User: The target is the transcriptional regulator PobR from Gammaproteobacteria: MRRPSVFALPWQADGSEPIWPLIMLIQQEANSHERGSVAAGHALLLALLVRIARLGQPAAMPRAGNPRRSALLGQFRELVDEHFRRHWPLGRYAESLGITPTTLGRICRDELGEPPTAIINERIVREAQRQLAYTELEIKQIAHELGFADSAYFSRFFRKQAGLKPREFRLAFQQALPARP
The starting minibinder has 94 residues: SAMLITRTILVIRTLQKILKDPDADLEIALKYTKLIYKFIKKQAVKVLSEEDSKEVEEDAKELDKQYEEAGGDLKKKIEIYVEYLQKLLRKLIQ

This is the structural model for those sequences.
């Protein structure tokens, strides 16, 4: 039995399980024509299964809702949805909400476990993903529409947030989802 | 979330390649496909609207029906999961 290295792959215990590296390894093995590639693919699928089973546990108990903080978070999300293309600094969002940037940061970390910049970045990336999936706009045009002056910076930002370069994402989406009327 | 969309895409593509691989162990592949689908669905309903989440849950019930109707056809069962992952992907990226 010579497969301990697959089951010994490093696992992160922070609740944001590294399922992604396993999926990428499965993809690499599926593209290989080497003799052992089917067995390695099955072992990687088993490792992925163990990670998924662990992700089924609650990461933390739900916090008691604070109605004031929940309302502020809803207003923040609405402002982000309206203004994300403008790349407002966090202070401008906080000013619109009548609170300090430090208070906004604390509310987001306490209620969502994330900094407010993560909420803003997710909205930008989600729109980029939609345009990559549903339009034929060039990457440079998408970057410009999303308020990026530098398309190279946009591409690095997108890869950091979405896990693939913009062109790679577009191709993978097209291959995963055949055209349907 | 953006990462969930990308992960869903790559799961679909991996399963599509498994379906074309004559050496794939379809029993093992189906077992993992079922668990991966449940994981992705669970994450998706956390970020989708109530209306879309309701549709996802209704789709899961229809998936279960089609799964049972496929009987012992392992390849068909995996194909059914791919179809419903594609439906999930459309909802996530819209």
């Amino acid at each position: 039995m010579r497969r301990p290295s697959v089951f010994a792959l490093p696992w992160q215990a922070d609740g944001s399980e590294p399922i992604w590296p396993l999926i990428m390894l499965i993809q690499q093995e599926a593209n290989s024509h080497e003799r052992g590639s089917v067995a390695a693919g099955h072992a990687l699928l088993l490792a992925l299964l163990v990670r998924i089973a662990r992700l089924g546990q609650p990461a933390a108990m739900p916090r008691a809702g604070n109605p004031r903080r929940s309302a502020l978070l809803g207003q923040f999300r609405e402002l982000v949805d309206e203004h994300f293309r403008r790349h407002w600094p966090l202070g401008r969002y906080a000013e619109s909400l009548g609170i300090t940037p430090t208070t906004l940061g604390r509310i987001c970390r306490d209620e969502l476990g994330e900094p407010p910049t993560a909420i803003i970045n997710e909205r930008i990336v989600r729109e980029a993903q939609r345009q990559l999936a549903y339009t034929e706009l060039e990457i440079k045009q998408i970057a410009h529409e999303l308020g990026f002056a530098d398309s190279a910076y946009f591409s690095r930002f997108f890869r950091k947030q979405a896990g693939l370069k913009p062109r790679e994402f577009r191709l993978a989406f097209q291959q995963a989802l055949p055209a349907r009327p | 979330s953006a990462m969930l969309i990308t992960r869903t895409i790559l799961v679909i593509r991996t399963l599509q390649k498994i379906l074309k691989d004559p050496d794939a162990d379809l029993e093992i592949a189906l077992k993992y496909t079922k668990l991966i689908y449940k994981f992705i669905k669970k994450q998706a309903v956390k970020v989708l609207s109530e209306e879309d989440s309701k549709e996802v849950e209704e789709d899961a019930k229809e998936l279960d029906k089609q799964y049972e109707e496929a009987g012992g056809d392992l390849k068909k069962k995996i194909e059914i999961y791919v179809e419903y992952l594609q439906k999930l992907l459309r909802k996530l990226i819209q």
Where do they meet?

Reply: Binder helix 1 lies against target W20, Q129 and residues from A162 to A176. Helix 4 meets target Y134, F173 and L177, and helix 2 reaches target L46, L49 and I52. All structures and binding effects here are computed, not measured, and may be mistaken.

User: What does the step I5S/L10W/Q86W do to the binder?

Reply: It is strongly disfavored by the calculation. Beforehand, binder I5 rests on target Q129 and F169, L10 grazes target I23 and Q27, and binder Q86 hydrogen-bonds to the backbone of target A176. The variant cannot be placed reliably, so its contacts are unknown and no single substitution can be blamed.

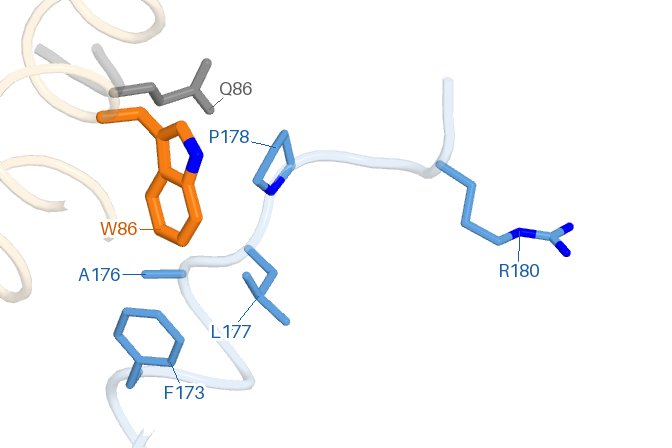
Q86W near target F173, A176 and L177, with the old side chain gray, the new one orange and target residues blue. The close-ups each come from a single predicted structure, whose polar contacts are dashed; the text counts only contacts that most of the models share.

User: What about K17Q/I28K/I36Q/L89K?

Reply: This too is strongly disfavored. In helix 2, I36Q gives up contact with target L48, while in helix 4, L89K keeps target F173 but loses L177. The binder shifts, and its Q86 and R90 also leave L177. Polar groups probably suit these hydrophobic surfaces poorly.

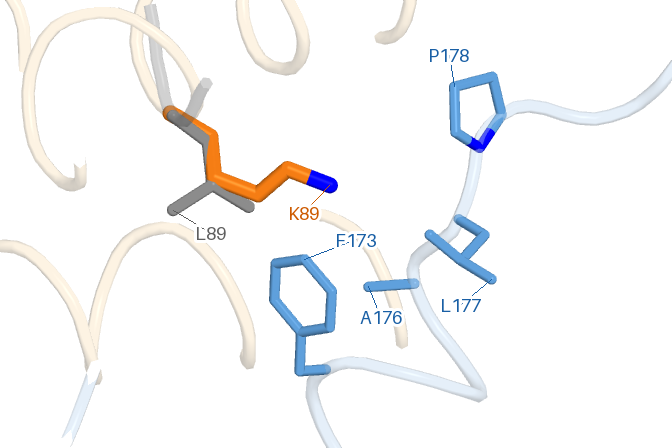
L89K beside target F173 and L177.

User: And I9M/K42R/R90S/Q94M?

Reply: The calculation disfavors it, so the start remains the running best. Binder M9 meets target F169, A172 and F173 just as isoleucine does, and binder M94 engages target R130 and Y134. However, binder S90 only skims target L177, and binder L89 loses it, which may outweigh the gains.

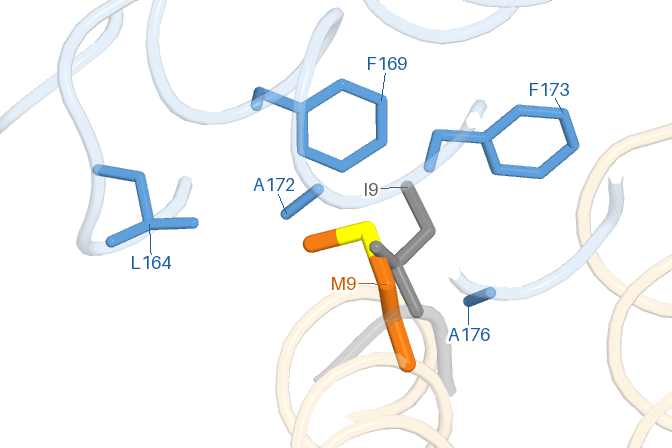
I9M among target F169, A172 and F173.

User: How does R13V/A29S/Y32M fare?

Reply: It is favored and becomes the running best. In helix 1, V13 stays against target Q175 and A176 but lacks the arginine's hydrogen bond to Q175 and contact with A172. Y32M gives up target L46 and L49, while the backbone of binder I93 gains a hydrogen bond to target R130. These changes, mostly losses, do not explain the improvement.

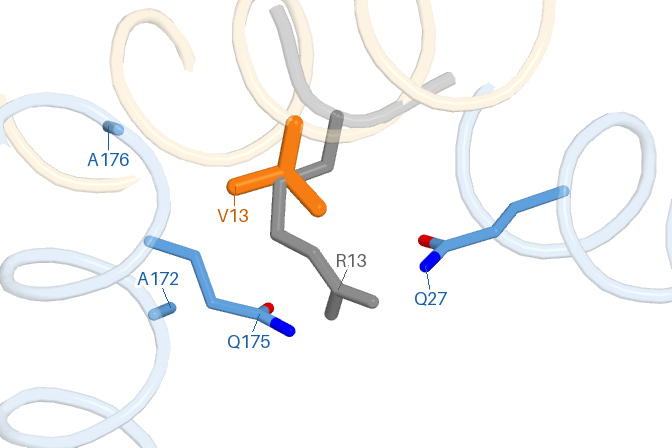
R13V beside target A172, Q175 and A176.

User: What happens with L10H/L89M on that design?

Reply: The pair is disfavored. Binder position 10 only brushes target L164 either way. Binder M89 keeps target F173 but trades L177 for A176, and the binder moves, taking its Q86 off L177 as well. Poorer seating of helix 4 may be the cost.

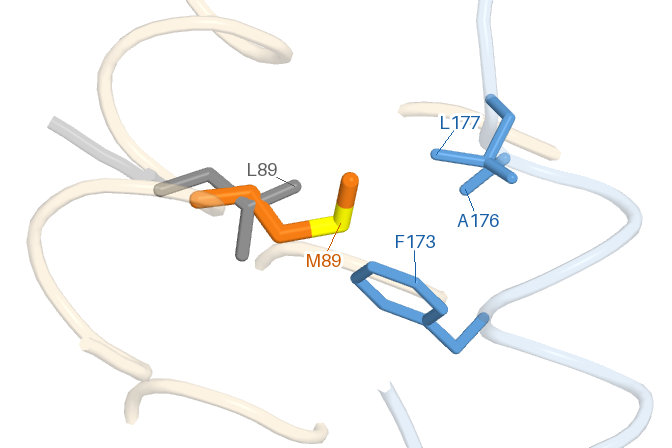
L89M with target F173, A176 and L177.

User: What about R7F/T14V/L89V?

Reply: The calculation is about neutral, and the running best stands. R7F exchanges a salt bridge to target E17 for contact with L48 and I52. Binder V14 reaches target G41 and L45, and binder V89 retains target F173 and L177. The pose shifts, and the new packing may simply balance the lost polar interactions.

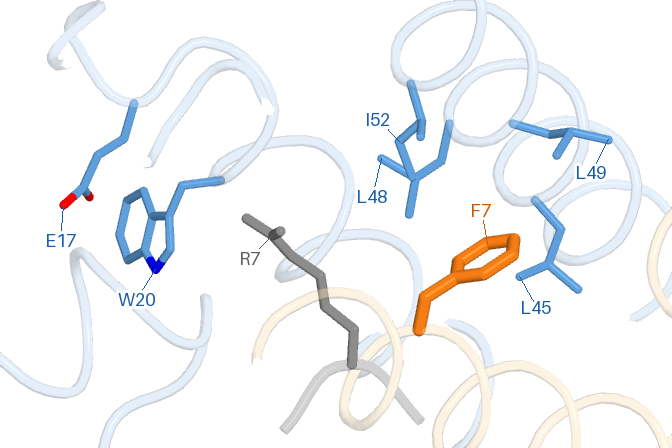
R7F near target E17, L48 and I52.

User: And T6A/M32N?

Reply: That step is disfavored. Binder T6 hydrogen-bonds to the backbone of target A162 and leans on L164, whereas alanine, with no hydroxyl, only skims the area. That loss plausibly outweighs the contact binder N32 makes with target L46, though the substitutions are not separated.

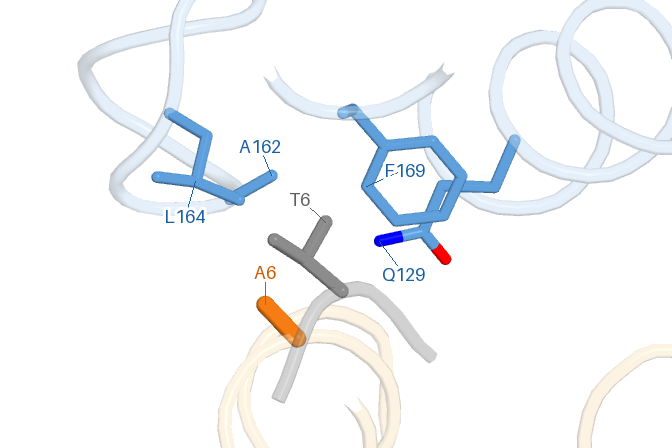
T6A beside target A162 and L164.

User: What does R7A/L35K do?

Reply: The calculation favors it, and both substitutions carry forward. Binder A7 touches target L48 in place of the salt bridge to E17, while binder K35 has no lasting target contact. The binder resettles, bringing its M3, V11 and I18 onto target I52, L45 and V38, respectively. A small side chain at position 7 may let helix 1 lie closer to this nonpolar surface.

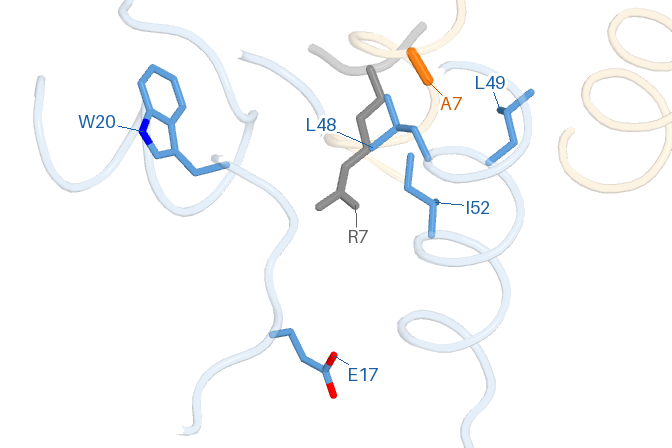
R7A near target E17, L48 and L49.

User: How about M3I/S29P/L89F?

Reply: It comes out disfavored. Binder I3 keeps target I19, I52 and A162 but loses G163. Binder P29 touches target H42 without the serine's hydrogen bond, and proline may also strain helix 2. Binder F89 has the same partners as leucine. Any of these substitutions could contribute.

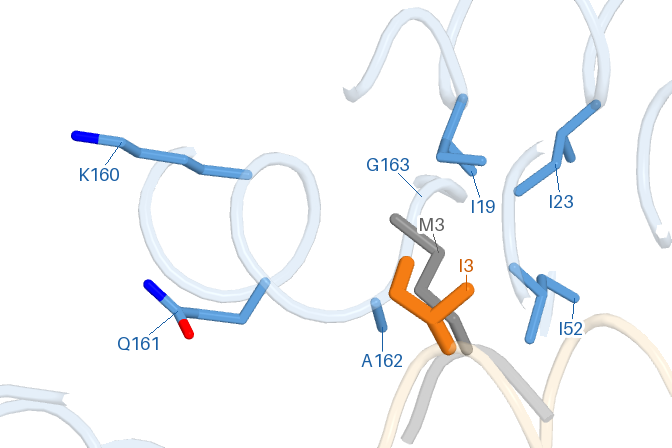
M3I among target I19, I52, A162 and G163.

User: And T6I/Q16L/Q43N?

Reply: This set is disfavored by the calculation. T6I adds nonpolar contact, including with target F169, but removes the hydrogen bond to the A162 backbone. Q16L likewise removes one to the backbone of target Q175, and the shorter binder N43 hardly reaches target A53. Extra packing apparently fails to make up for these losses.

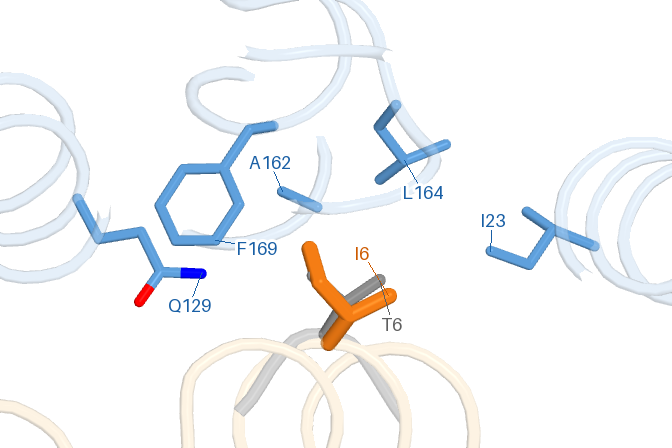
T6I beside target A162, L164 and F169.

User: What comes of T14H/I18V/D21N/F39V?

Reply: It is favored, giving a new running best. Where binder T14 touches only target L45, histidine fits against V38, G41, H42 and L45, hydrogen-bonding to H42 and the V38 backbone. Binder V18 keeps target V38, which the binder's loop residue N21 now grazes. F39V retains target L49 but releases V50 and A53. A ring that both packs and hydrogen-bonds is a plausible source of the gain, but its effect is not isolated.

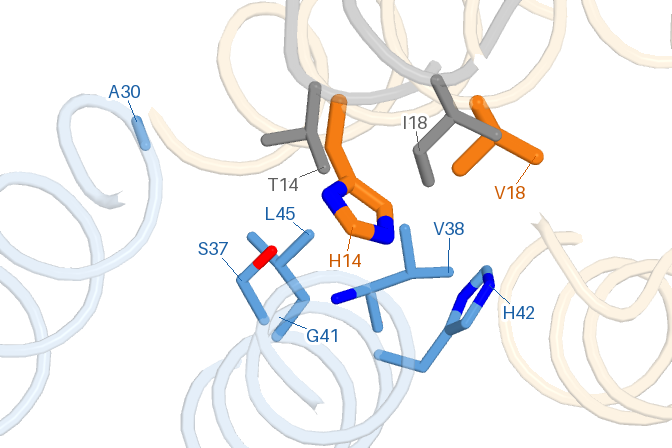
T14H/I18V with target V38, G41, H42 and L45.

User: What about S1T/I5W/K17W/R90I?

Reply: The calculation disfavors them. Binder T1 gains a hydrogen bond to target E122, but K17W swaps one to the backbone of target A30 for contact with H33. I5W trades target F169 for R126, and binder I93 loses target Q129 and F169. Tryptophan may be too bulky where helices 1 and 4 share this patch.

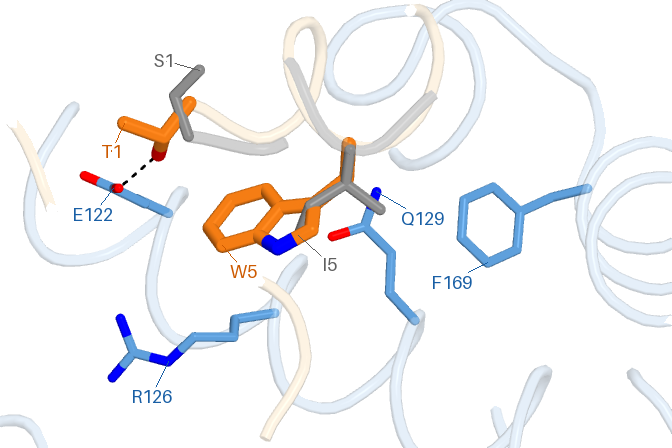
I5W/S1T near target E122, R126, Q129 and F169.

User: And I9H/I12F?

Reply: This pair is heavily disfavored. Binder H9 hydrogen-bonds to the backbone of target A172 but loses F169, while binder F12 still meets target A176. Further along helix 1, V13 loses A176, and H14 loses its bond to target V38. Burying a polar ring by the target's phenylalanines could be costly, as could crowding at position 12.

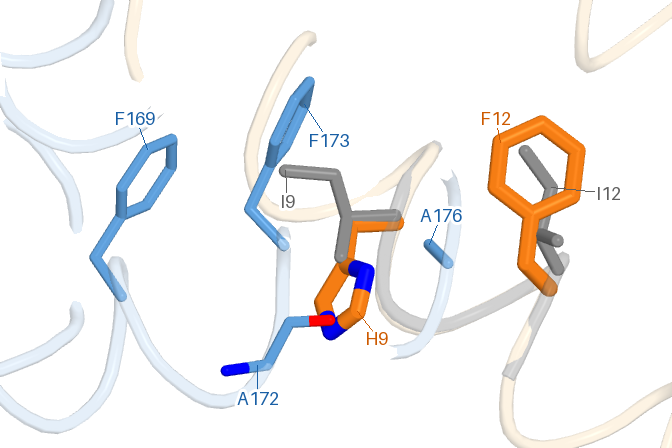
I9H/I12F beside target F169, A172, F173 and A176.

User: How does M3R/I5V/A7K/L89Q do?

Reply: It is disfavored by a wide margin. Binder M3 nestles among target I19, W20 and I52, whereas arginine abandons them to bond with the backbone of K160 and Q161. A7K puts a charge against target L48 and I52, L89Q loses target L177, and I5V keeps its partners. Bringing charged and polar groups to hydrophobic sites is the likely problem.

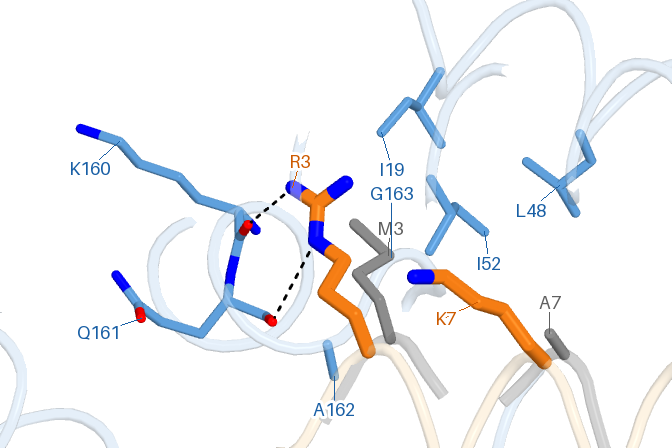
M3R/A7K near target I19, L48, I52, K160 and Q161.

User: What about V13L/V18T/N21V/L89G?

Reply: It is neither favored nor disfavored, and is not kept. Binder L13 adds target A172, and binder T18 and V21 both touch target V38. L89G loses target F173 and nearly all contact with L177, which binder I12 now reaches. Either the gains compensate, or a side chain at 89 matters less than its contacts suggest.

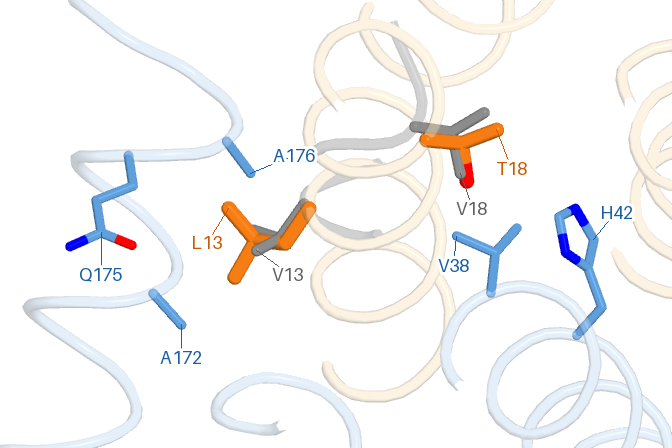
V13L/V18T with target V38, A172, Q175 and A176.

User: And I12L/I36L/R90K?

Reply: The calculation sees little difference, so the running best stays. Binder L12 and K90 keep target A176 and L177, respectively, and binder L36 adds target L45 to L46 and L49. Meanwhile, binder H14 loses its bond to target V38. These conservative substitutions seem to preserve the overall fit.

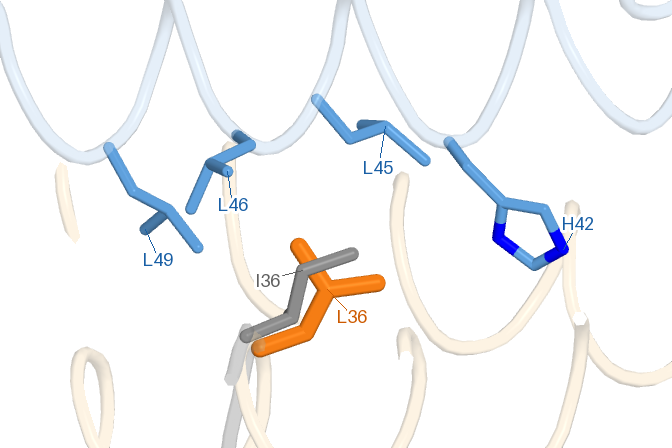
I36L beside target L45, L46 and L49.

User: What does I5M/A7L/Q16R give?

Reply: It is disfavored. All three positions keep their partners, with binder L7 adding target I52 and binder R16 adding target P178. Yet binder A2 leaves target V125, and binder H14 and K17 lose their bonds to the backbone of target V38 and A30. The longer side chains may disturb how helix 1 sits.

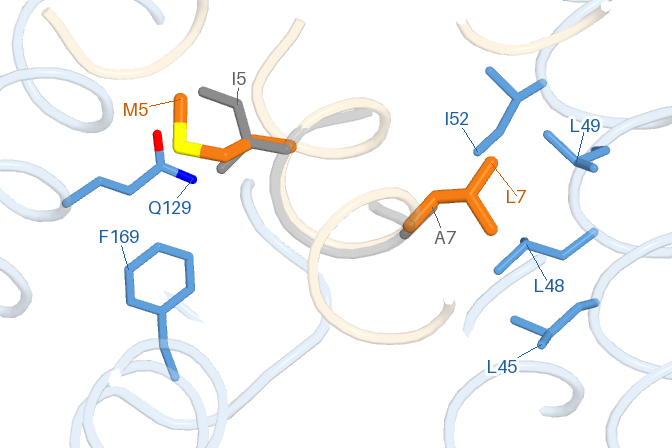
A7L/I5M near target L48, L49, I52, Q129 and F169.

User: Which design is best overall?

Reply: It is the one combining R13V/A29S/Y32M, R7A/L35K and T14H/I18V/D21N/F39V. The calculation strongly favors it over the start and predicts its interface with confidence.
Its sequence is: SAMLITATILVIVHLQKVLKNPDADLEISLKMTKKIYKVIKKQAVKVLSEEDSKEVEEDAKELDKQYEEAGGDLKKKIEIYVEYLQKLLRKLIQ

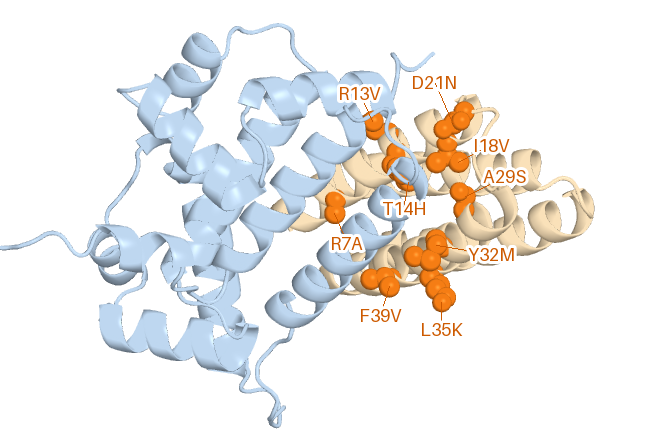
The whole complex, with the target pale blue, the binder pale orange and side chains that differ from the start as orange spheres.

User: What does this target want from a binder?

Reply: The predictions favor a largely hydrophobic face on helix 1: methionine at 3 for target I19, W20 and I52, isoleucines at 5 and 9 for target F169, and a small alanine at 7 against target L48 and L49. They also favor polar side chains that reach the target backbone, with binder T6, H14 and Q16 bonding to target A162, V38 and Q175, respectively.

In support, an aliphatic residue at binder position 36 covers target L46 and L49, while binder L89 and I93 meet the surface around target F173. Position 89 appears to tolerate smaller residues, at least alongside other changes.

Since every step combines substitutions, the cautions are inferences. The predictions argue against charge at binder positions 3 and 7, polar residues at 5, 9, 36 and 89, extra bulk at 5 and 89, and removing the hydroxyl at 6.